Q: The target is an IclR-ED domain-containing protein from Actinomycetes, possibly just one domain of it: MPAHCTSTGKALLAMLTDDELHLLYPDERLIQLTPHSLGTRTELLDAVRTIRSRGFASSKEENEEGVASLAVALASTRSPRLAVNASLPLSRMSSATEQDILTRLVAAAEEIDHLLL

The starting nanobody, numbered sequentially along its chain, is: QVQLQESGGGLVQAGGSLRLSCAASGRTSSLLPVGWFRKAPGKEREFVAAINFNPPKTYYADSVKGRFAFSRDNAKNTVYLQMNSLKPEDTAVYYCVAIAILYLGTGKPALSSYWGQGTQVTVSS

The predicted pose of the binder on its target:
Amino acid sequence: MPAHCTSTGKALLAMLTDDELHLLYPDERLIQLTPHSLGTRTELLDAVRTIRSRGFASSKEENEEGVASLAVALASTRSPRLAVNASLPLSRMSSATEQDILTRLVAAAEEIDHLLL
Amino acid sequence: QVQLQESGGGLVQAGGSLRLSCAASGRTSSLLPVGWFRKAPGKEREFVAAINFNPPKTYYADSVKGRFAFSRDNAKNTVYLQMNSLKPEDTAVYYCVAIAILYLGTGKPALSSYWGQGTQVTVSS
Repeated sequence: MPAHCTSTGKALLAMLTDDELHLLYPDERLIQLTPHSLGTRTELLDAVRTIRSRGFASSKEENEEGVASLAVALASTRSPRLAVNASLPLSRMSSATEQDILTRLVAAAEEIDHLLL
Repeated sequence: QVQLQESGGGLVQAGGSLRLSCAASGRTSSLLPVGWFRKAPGKEREFVAAINFNPPKTYYADSVKGRFAFSRDNAKNTVYLQMNSLKPEDTAVYYCVAIAILYLGTGKPALSSYWGQGTQVTVSS
């Protein structure tokens, strides 16, 4: 599963520098699993900057039609970097559901970070 | 963990050649994306060359195409950058980089990045 096609993968990619992303994606064109997948490195860099700013990654049908997911990377800088995620049918991803899931993912990430310290 | 050790840098006249080596030690996979970056004084770090997995495909920055050749010896966990027709503008510290995206038993990805210490290449006119 290409990392740029999943919320978990994108959350982890957002932890890399732009140089490191260039290493992973040296070709401007990216493999797409669906029409909704990111198709260029330029699009990936834009998505990663948004993820860095807001603190979470999302995917709507980017690896499978009808599936939505959210992910939060752990704050720990220990190698390897990890993320927590939740997936559900796109039809169930309302704004209220999204916010509830994000709250739960952030709490889970914080709990796991404490266990890793 | 993985440690990267660069070697092969040095001083060379314009038009000359050098071969950089990057040896990986520790727990490694021969399938890791590996590449070279360089940092010249007063310039941002820039991509030079990379090699991907199955099938292996090499990529080069436009400034080095035709002059540099990237290769990999999976049996030795070593990558090489053959640098020919060197120019003064190739002067930089060259870094080897490897990035691991591994899938845990649950199918969840984990991400690690490894950078070497760098090796100086100086091209005099």

A: All structures and binding effects here are computed predictions, not measurements.

Q: The binder's N52, in CDR2, only grazes the target's L24 and P26. I only have budget for variants predicted to improve binding. Does N52->H qualify?

A: It qualifies; predicted binding goes up. H52 hydrogen-bonds to the backbone of target L23 and rests against L24 and P26. The ring probably fills space asparagine leaves open while still offering a polar group. This becomes the parent sequence.

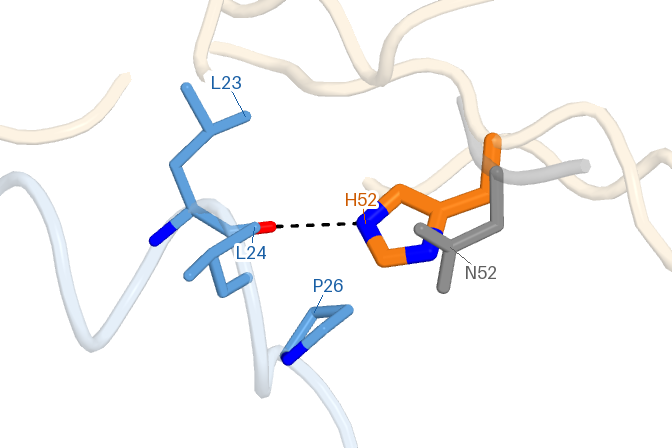
N52->H beside target L23, L24 and P26, with the old side chain gray, the new one orange and target residues blue. Dashes in these pictures mark polar contacts in a single prediction; the text goes by what most predictions agree on, which may be fewer bonds.

Q: In the binder's CDR3, I99 lies against target E20, L23 and L24, and A110 against P80. Would you keep a variant with I99->E and A110->L, or drop it?

A: Drop it; modelled binding suffers. L110 adds contact with target L82, but E99 puts a negative charge near E20 and among leucines, and binder S112 loses its hydrogen bond to target S79. Repulsion is a plausible cause, though the swaps aren't separated.

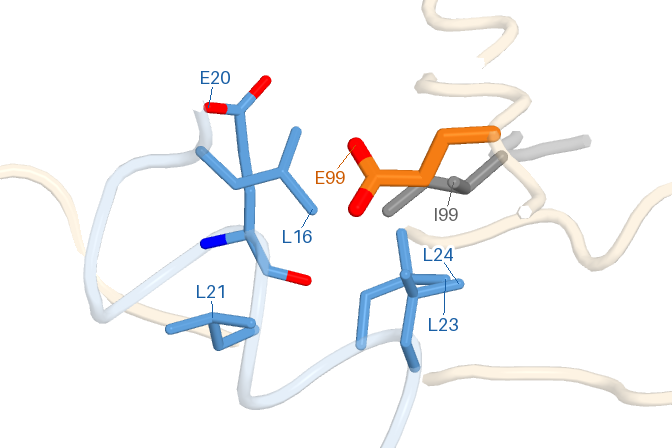
I99->E with target L16, E20, L21, L23 and L24.

Q: Binder L111, in CDR3, sits against target L12 and L16 and forms a backbone hydrogen bond with R81. Does L111->Q leave predicted binding unchanged?

A: No, it goes down. Q111 keeps those contacts, leans on R81 and adds a hydrogen bond to L12's backbone. That apparently doesn't repay the cost of placing a polar amide between leucines.

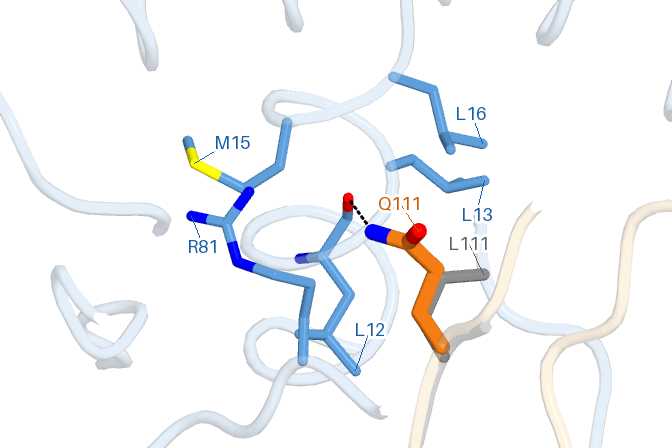
L111->Q with target L12, L13, M15, L16 and R81.

Q: Binder G35, in CDR1, is just within reach of target L23, while I99 contacts E20, L23 and L24. Does G35->V with I99->W earn a place in my budget?

A: It doesn't; predicted binding falls sharply. The complex has no reliable placement, so there are no new contacts to read. Both swaps add bulk near L23, which suggests crowding, but either could be responsible.

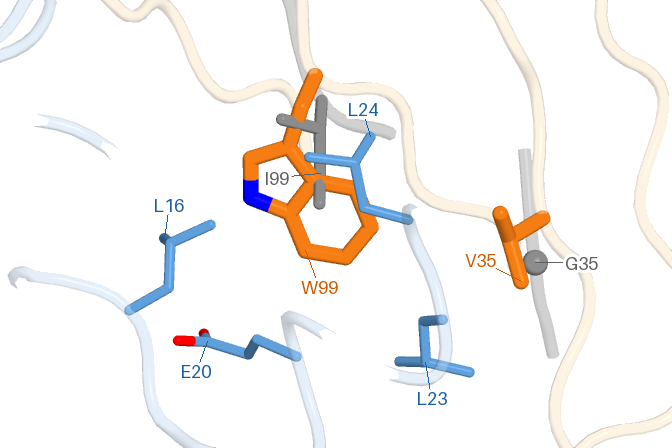
I99->W and G35->V with target L16, E20, L23 and L24.

Q: Binder S113, in CDR3, hydrogen-bonds to target E20. Would you keep or drop S113->I?

A: Either way; predicted binding hardly shifts, so the parent sequence stays. I113 gives up the hydrogen bond and settles against target L16, while binder V97 loses contact with L23. The new nonpolar contact may offset the losses.

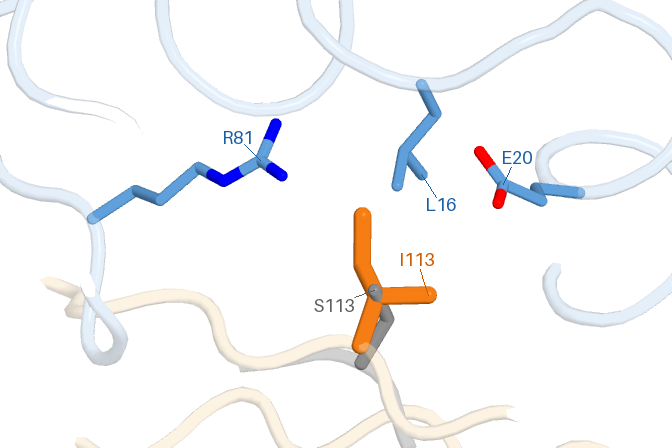
S113->I with target L16, E20 and R81.

Q: Does S113->G, at that same serine bonded to E20, leave modelled binding unchanged?

A: No, it goes down. G113 scarcely reaches target L16 and E20. Elsewhere, binder L104 and W115 gain contacts, but F37 leaves target L23, and Y59 and Y103 lose hydrogen bonds to D27 and M1. Isoleucine also lacks the bond to E20, so glycine's flexibility is a likelier explanation than that loss alone.

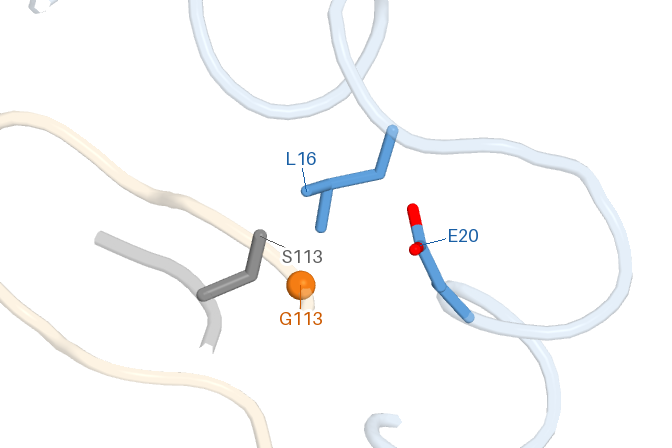
S113->G with target L16 and E20.

Q: And does S113->T, again replacing E20's partner, qualify for the budget?

A: It doesn't; computed binding is about flat. Despite its hydroxyl, T113 only brushes target L16, E20 and S79. The serine's hydrogen bond seems dispensable as long as a side chain remains here.

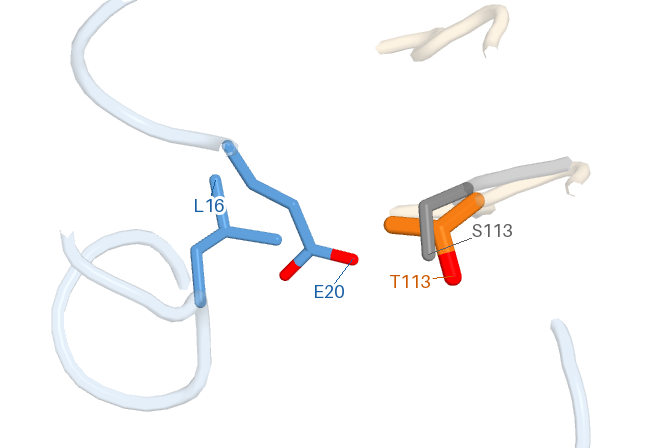
S113->T with target L16 and E20.

Q: Binder P109, in CDR3, rests on T8 and L12 in a target helix. Would you keep the P109->A variant or drop it?

A: Keep it; predicted binding improves. A109 gives up that packing but forms a backbone hydrogen bond with target A83, and binder G107 forms another with N85. Binder Y103 switches its hydrogen bond from M1 to T6, and Y59 loses its bond to D27. Unlike proline, alanine has a backbone NH to donate, which probably lets CDR3 pair along the target's strand. The parent sequence now carries H52 and A109.

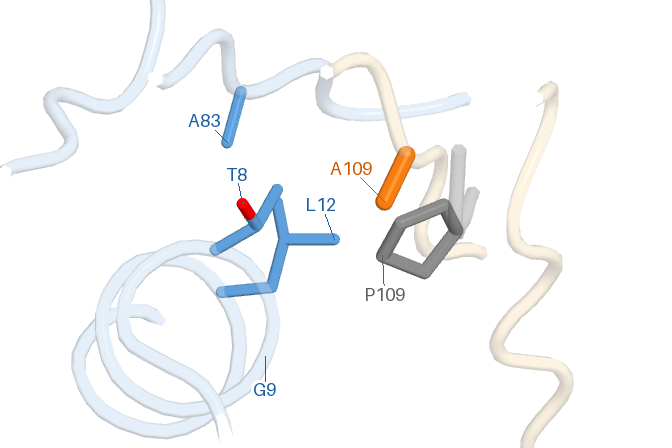
P109->A with target T8, G9, L12 and A83.

Q: Binder I101, in CDR3, lightly touches target A3, L12, L13 and L24. L111 lies against L12, L16 and R81, with its backbone bonded to R81. Do I101->M and L111->W together leave predicted binding unchanged?

A: No, it drops steeply. M101 only skims L24. W111 contacts A3 and L12 but loses L16 and R81, backbone bond included. The bonds from binder G107 to N85 and Y103 to T6 also disappear. Tryptophan may be too large to let the loop lie along the strand, although methionine could share the blame.

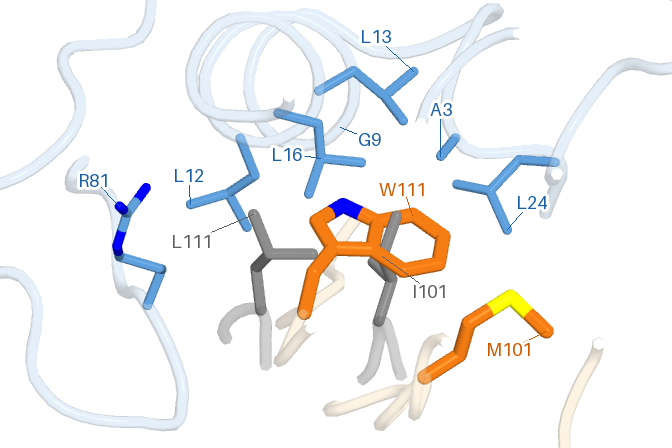
L111->W and I101->M with target A3, G9, L12, L13, L16, L24 and R81.

Q: Binder Y103, in CDR3, leans on target M1 and hydrogen-bonds to T6. Is Y103->T worth my budget?

A: It isn't; predicted binding stays about level. T103 makes no lasting contact, while binder I101 picks up target A3 and A109 picks up T8. Either the tyrosine contributes little or these neighbors compensate.

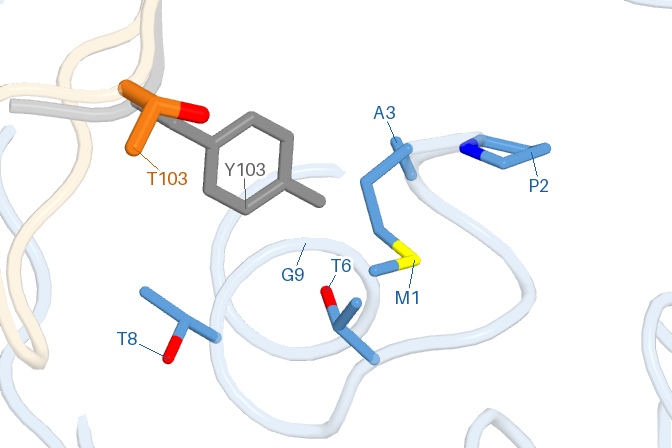
Y103->T with target M1, P2, A3, T6, T8 and G9.

Q: In the parent sequence, CDR3's K108 makes only glancing contact with target T8, A83 and V84. Keep or drop K108->Q?

A: Either way; modelled binding barely moves, and the swap isn't carried forward. Q108 is similarly loose beside T8 and A83, so the positive charge appears to matter little.

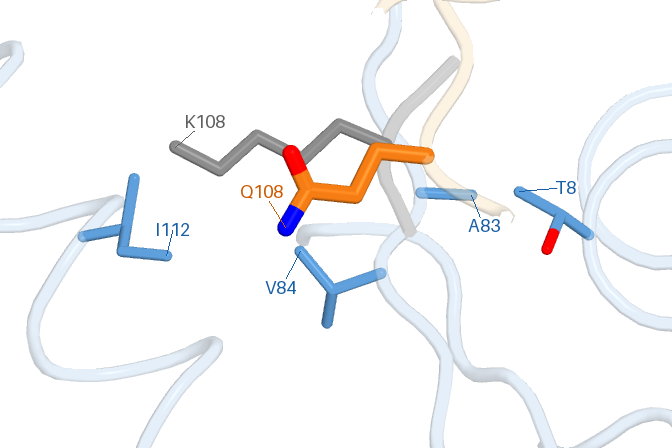
K108->Q with target T8, A83, V84 and I112.

Q: Binder I99 sits against target E20, L23 and L24, and S112, also in CDR3, hydrogen-bonds to S79. Does I99->P with S112->A leave predicted binding unchanged?

A: No, it goes far down. P99 retains L23 and L24 and trades E20 for L16, and binder I101 presses closer to L12 and L13. A112 cannot make the hydroxyl's bond and hardly meets S79 or P80. Proline's backbone restriction, the missing bond or both may be responsible.

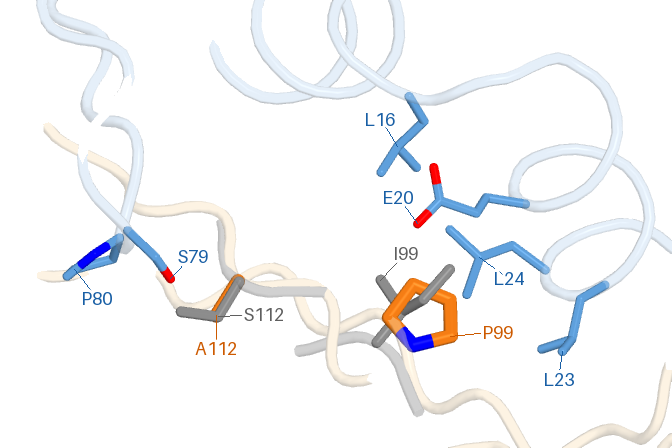
I99->P and S112->A with target L16, E20, L23, L24, S79 and P80.

Q: Take the same binder pair, I99 on the target helix and S112 bonded to S79. Does I99->A with S112->D qualify for the budget?

A: It doesn't; predicted binding is much weaker, and no dependable arrangement of the complex emerges. Alanine would cover less of target L23 and L24, and aspartate would replace a hydroxyl with a charge, but their effects can't be told apart.

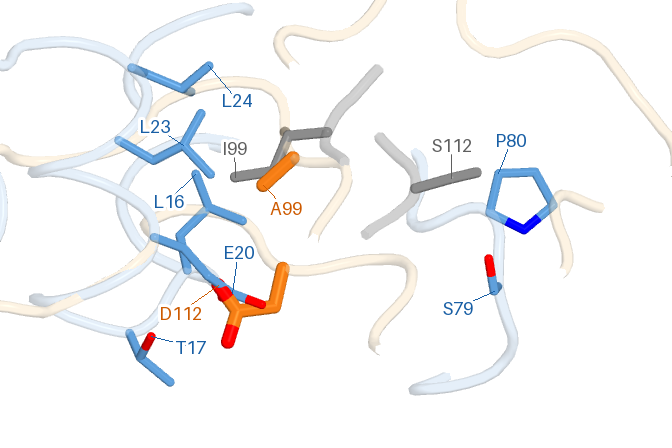
I99->A and S112->D, laid onto the parent sequence's pose, with target L16, T17, E20, L23, L24, S79 and P80.

Q: Binder V97, at the start of CDR3, contacts target L23, and S113 hydrogen-bonds to E20. Would you keep or drop V97->L with S113->D?

A: Either way; computed binding is about the same, so the parent sequence stands. L97 reaches E20 as well as L23, while D113 lies against E20, like charge beside like. Added packing might cancel repulsion, or both effects may be small.

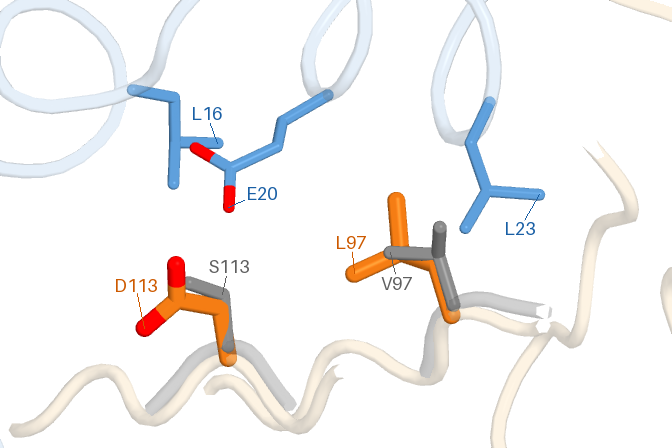
S113->D and V97->L with target L16, E20 and L23.

Q: In CDR3, A100 has no persistent target contact, and G107 forms a backbone hydrogen bond with target N85. Do A100->S and G107->S leave predicted binding unchanged?

A: No, it goes up. S100 still makes no stable contact, S107 keeps the bond, and the backbone of binder T106 gains its own bond to N85. Replacing glycine may steady the loop against the strand, but neither swap is tested alone. Both join the parent sequence.

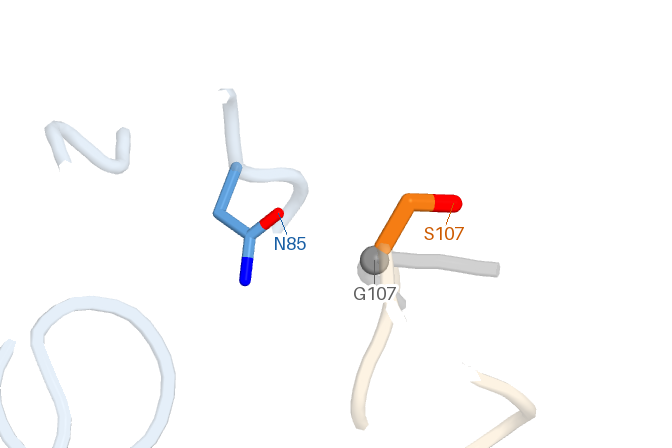
G107->S with target N85.

Q: Binder A109 has its backbone hydrogen-bonded to target A83. With both serines in place, does A109->P qualify for my budget?

A: It doesn't; predicted binding goes down. P109 returns to target T8 and L12, and hydrogen bonds reappear from binder Y59 to D27, Y103 to M1 and K108 to N85. However, the backbone bond to A83 goes, as do those from T106 and S107 to N85 and the bond from Y103 to T6. This mirrors the earlier swap and suggests that strand pairing outweighs proline's packing.

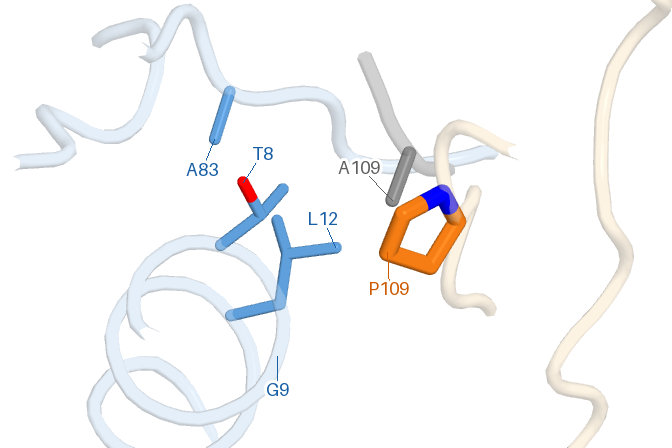
A109->P with target T8, G9, L12 and A83.

Q: Which design comes out best overall?

A: The one carrying N52->H, A100->S, G107->S and P109->A. It has a confidently modelled interface and is predicted to bind far better than the start: QVQLQESGGGLVQAGGSLRLSCAASGRTSSLLPVGWFRKAPGKEREFVAAIHFNPPKTYYADSVKGRFAFSRDNAKNTVYLQMNSLKPEDTAVYYCVAISILYLGTSKAALSSYWGQGTQVTVSS

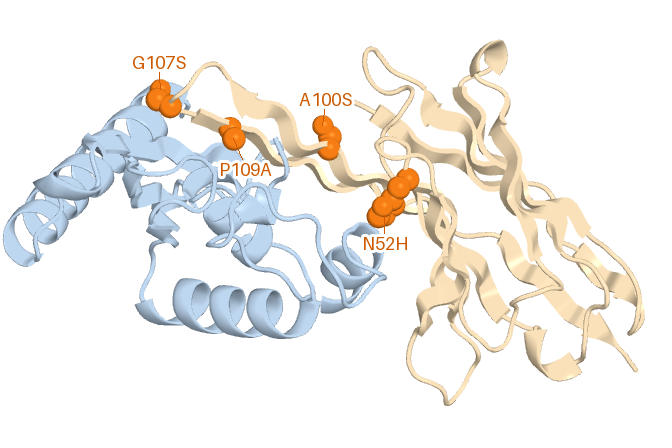
The whole final complex, with the target pale blue, the binder pale orange and side chains that differ from the start as orange spheres.

Q: What does this target want from a binder?

A: The predictions favor a CDR3 that pairs along the target's strand, with the backbones of binder 106 and 107 bonded to N85, 109 to A83 and 111 to R81. That means alanine over proline at 109, with serines at 100 and 107 favored as a pair.

They also favor moderately sized nonpolar side chains on the target's leucines: binder L111 on L12 and L16, and I99 on L23 and L24. Every variant changing 99 fares worse, though each includes a second swap. Histidine at 52 adds both packing and a bond to L23's backbone.

Around this core, binder R45 and K57 form salt bridges with target D19 and D27, and W115 bonds to E20, though no swap tests them. Binder 103, 108 and 113 tolerate some change.

The predictions argue against glutamine at 111 and glycine at 113. Less certainly, since these come from paired swaps, they discourage tryptophan at 99 or 111, charge, proline or alanine at 99, and replacing S112.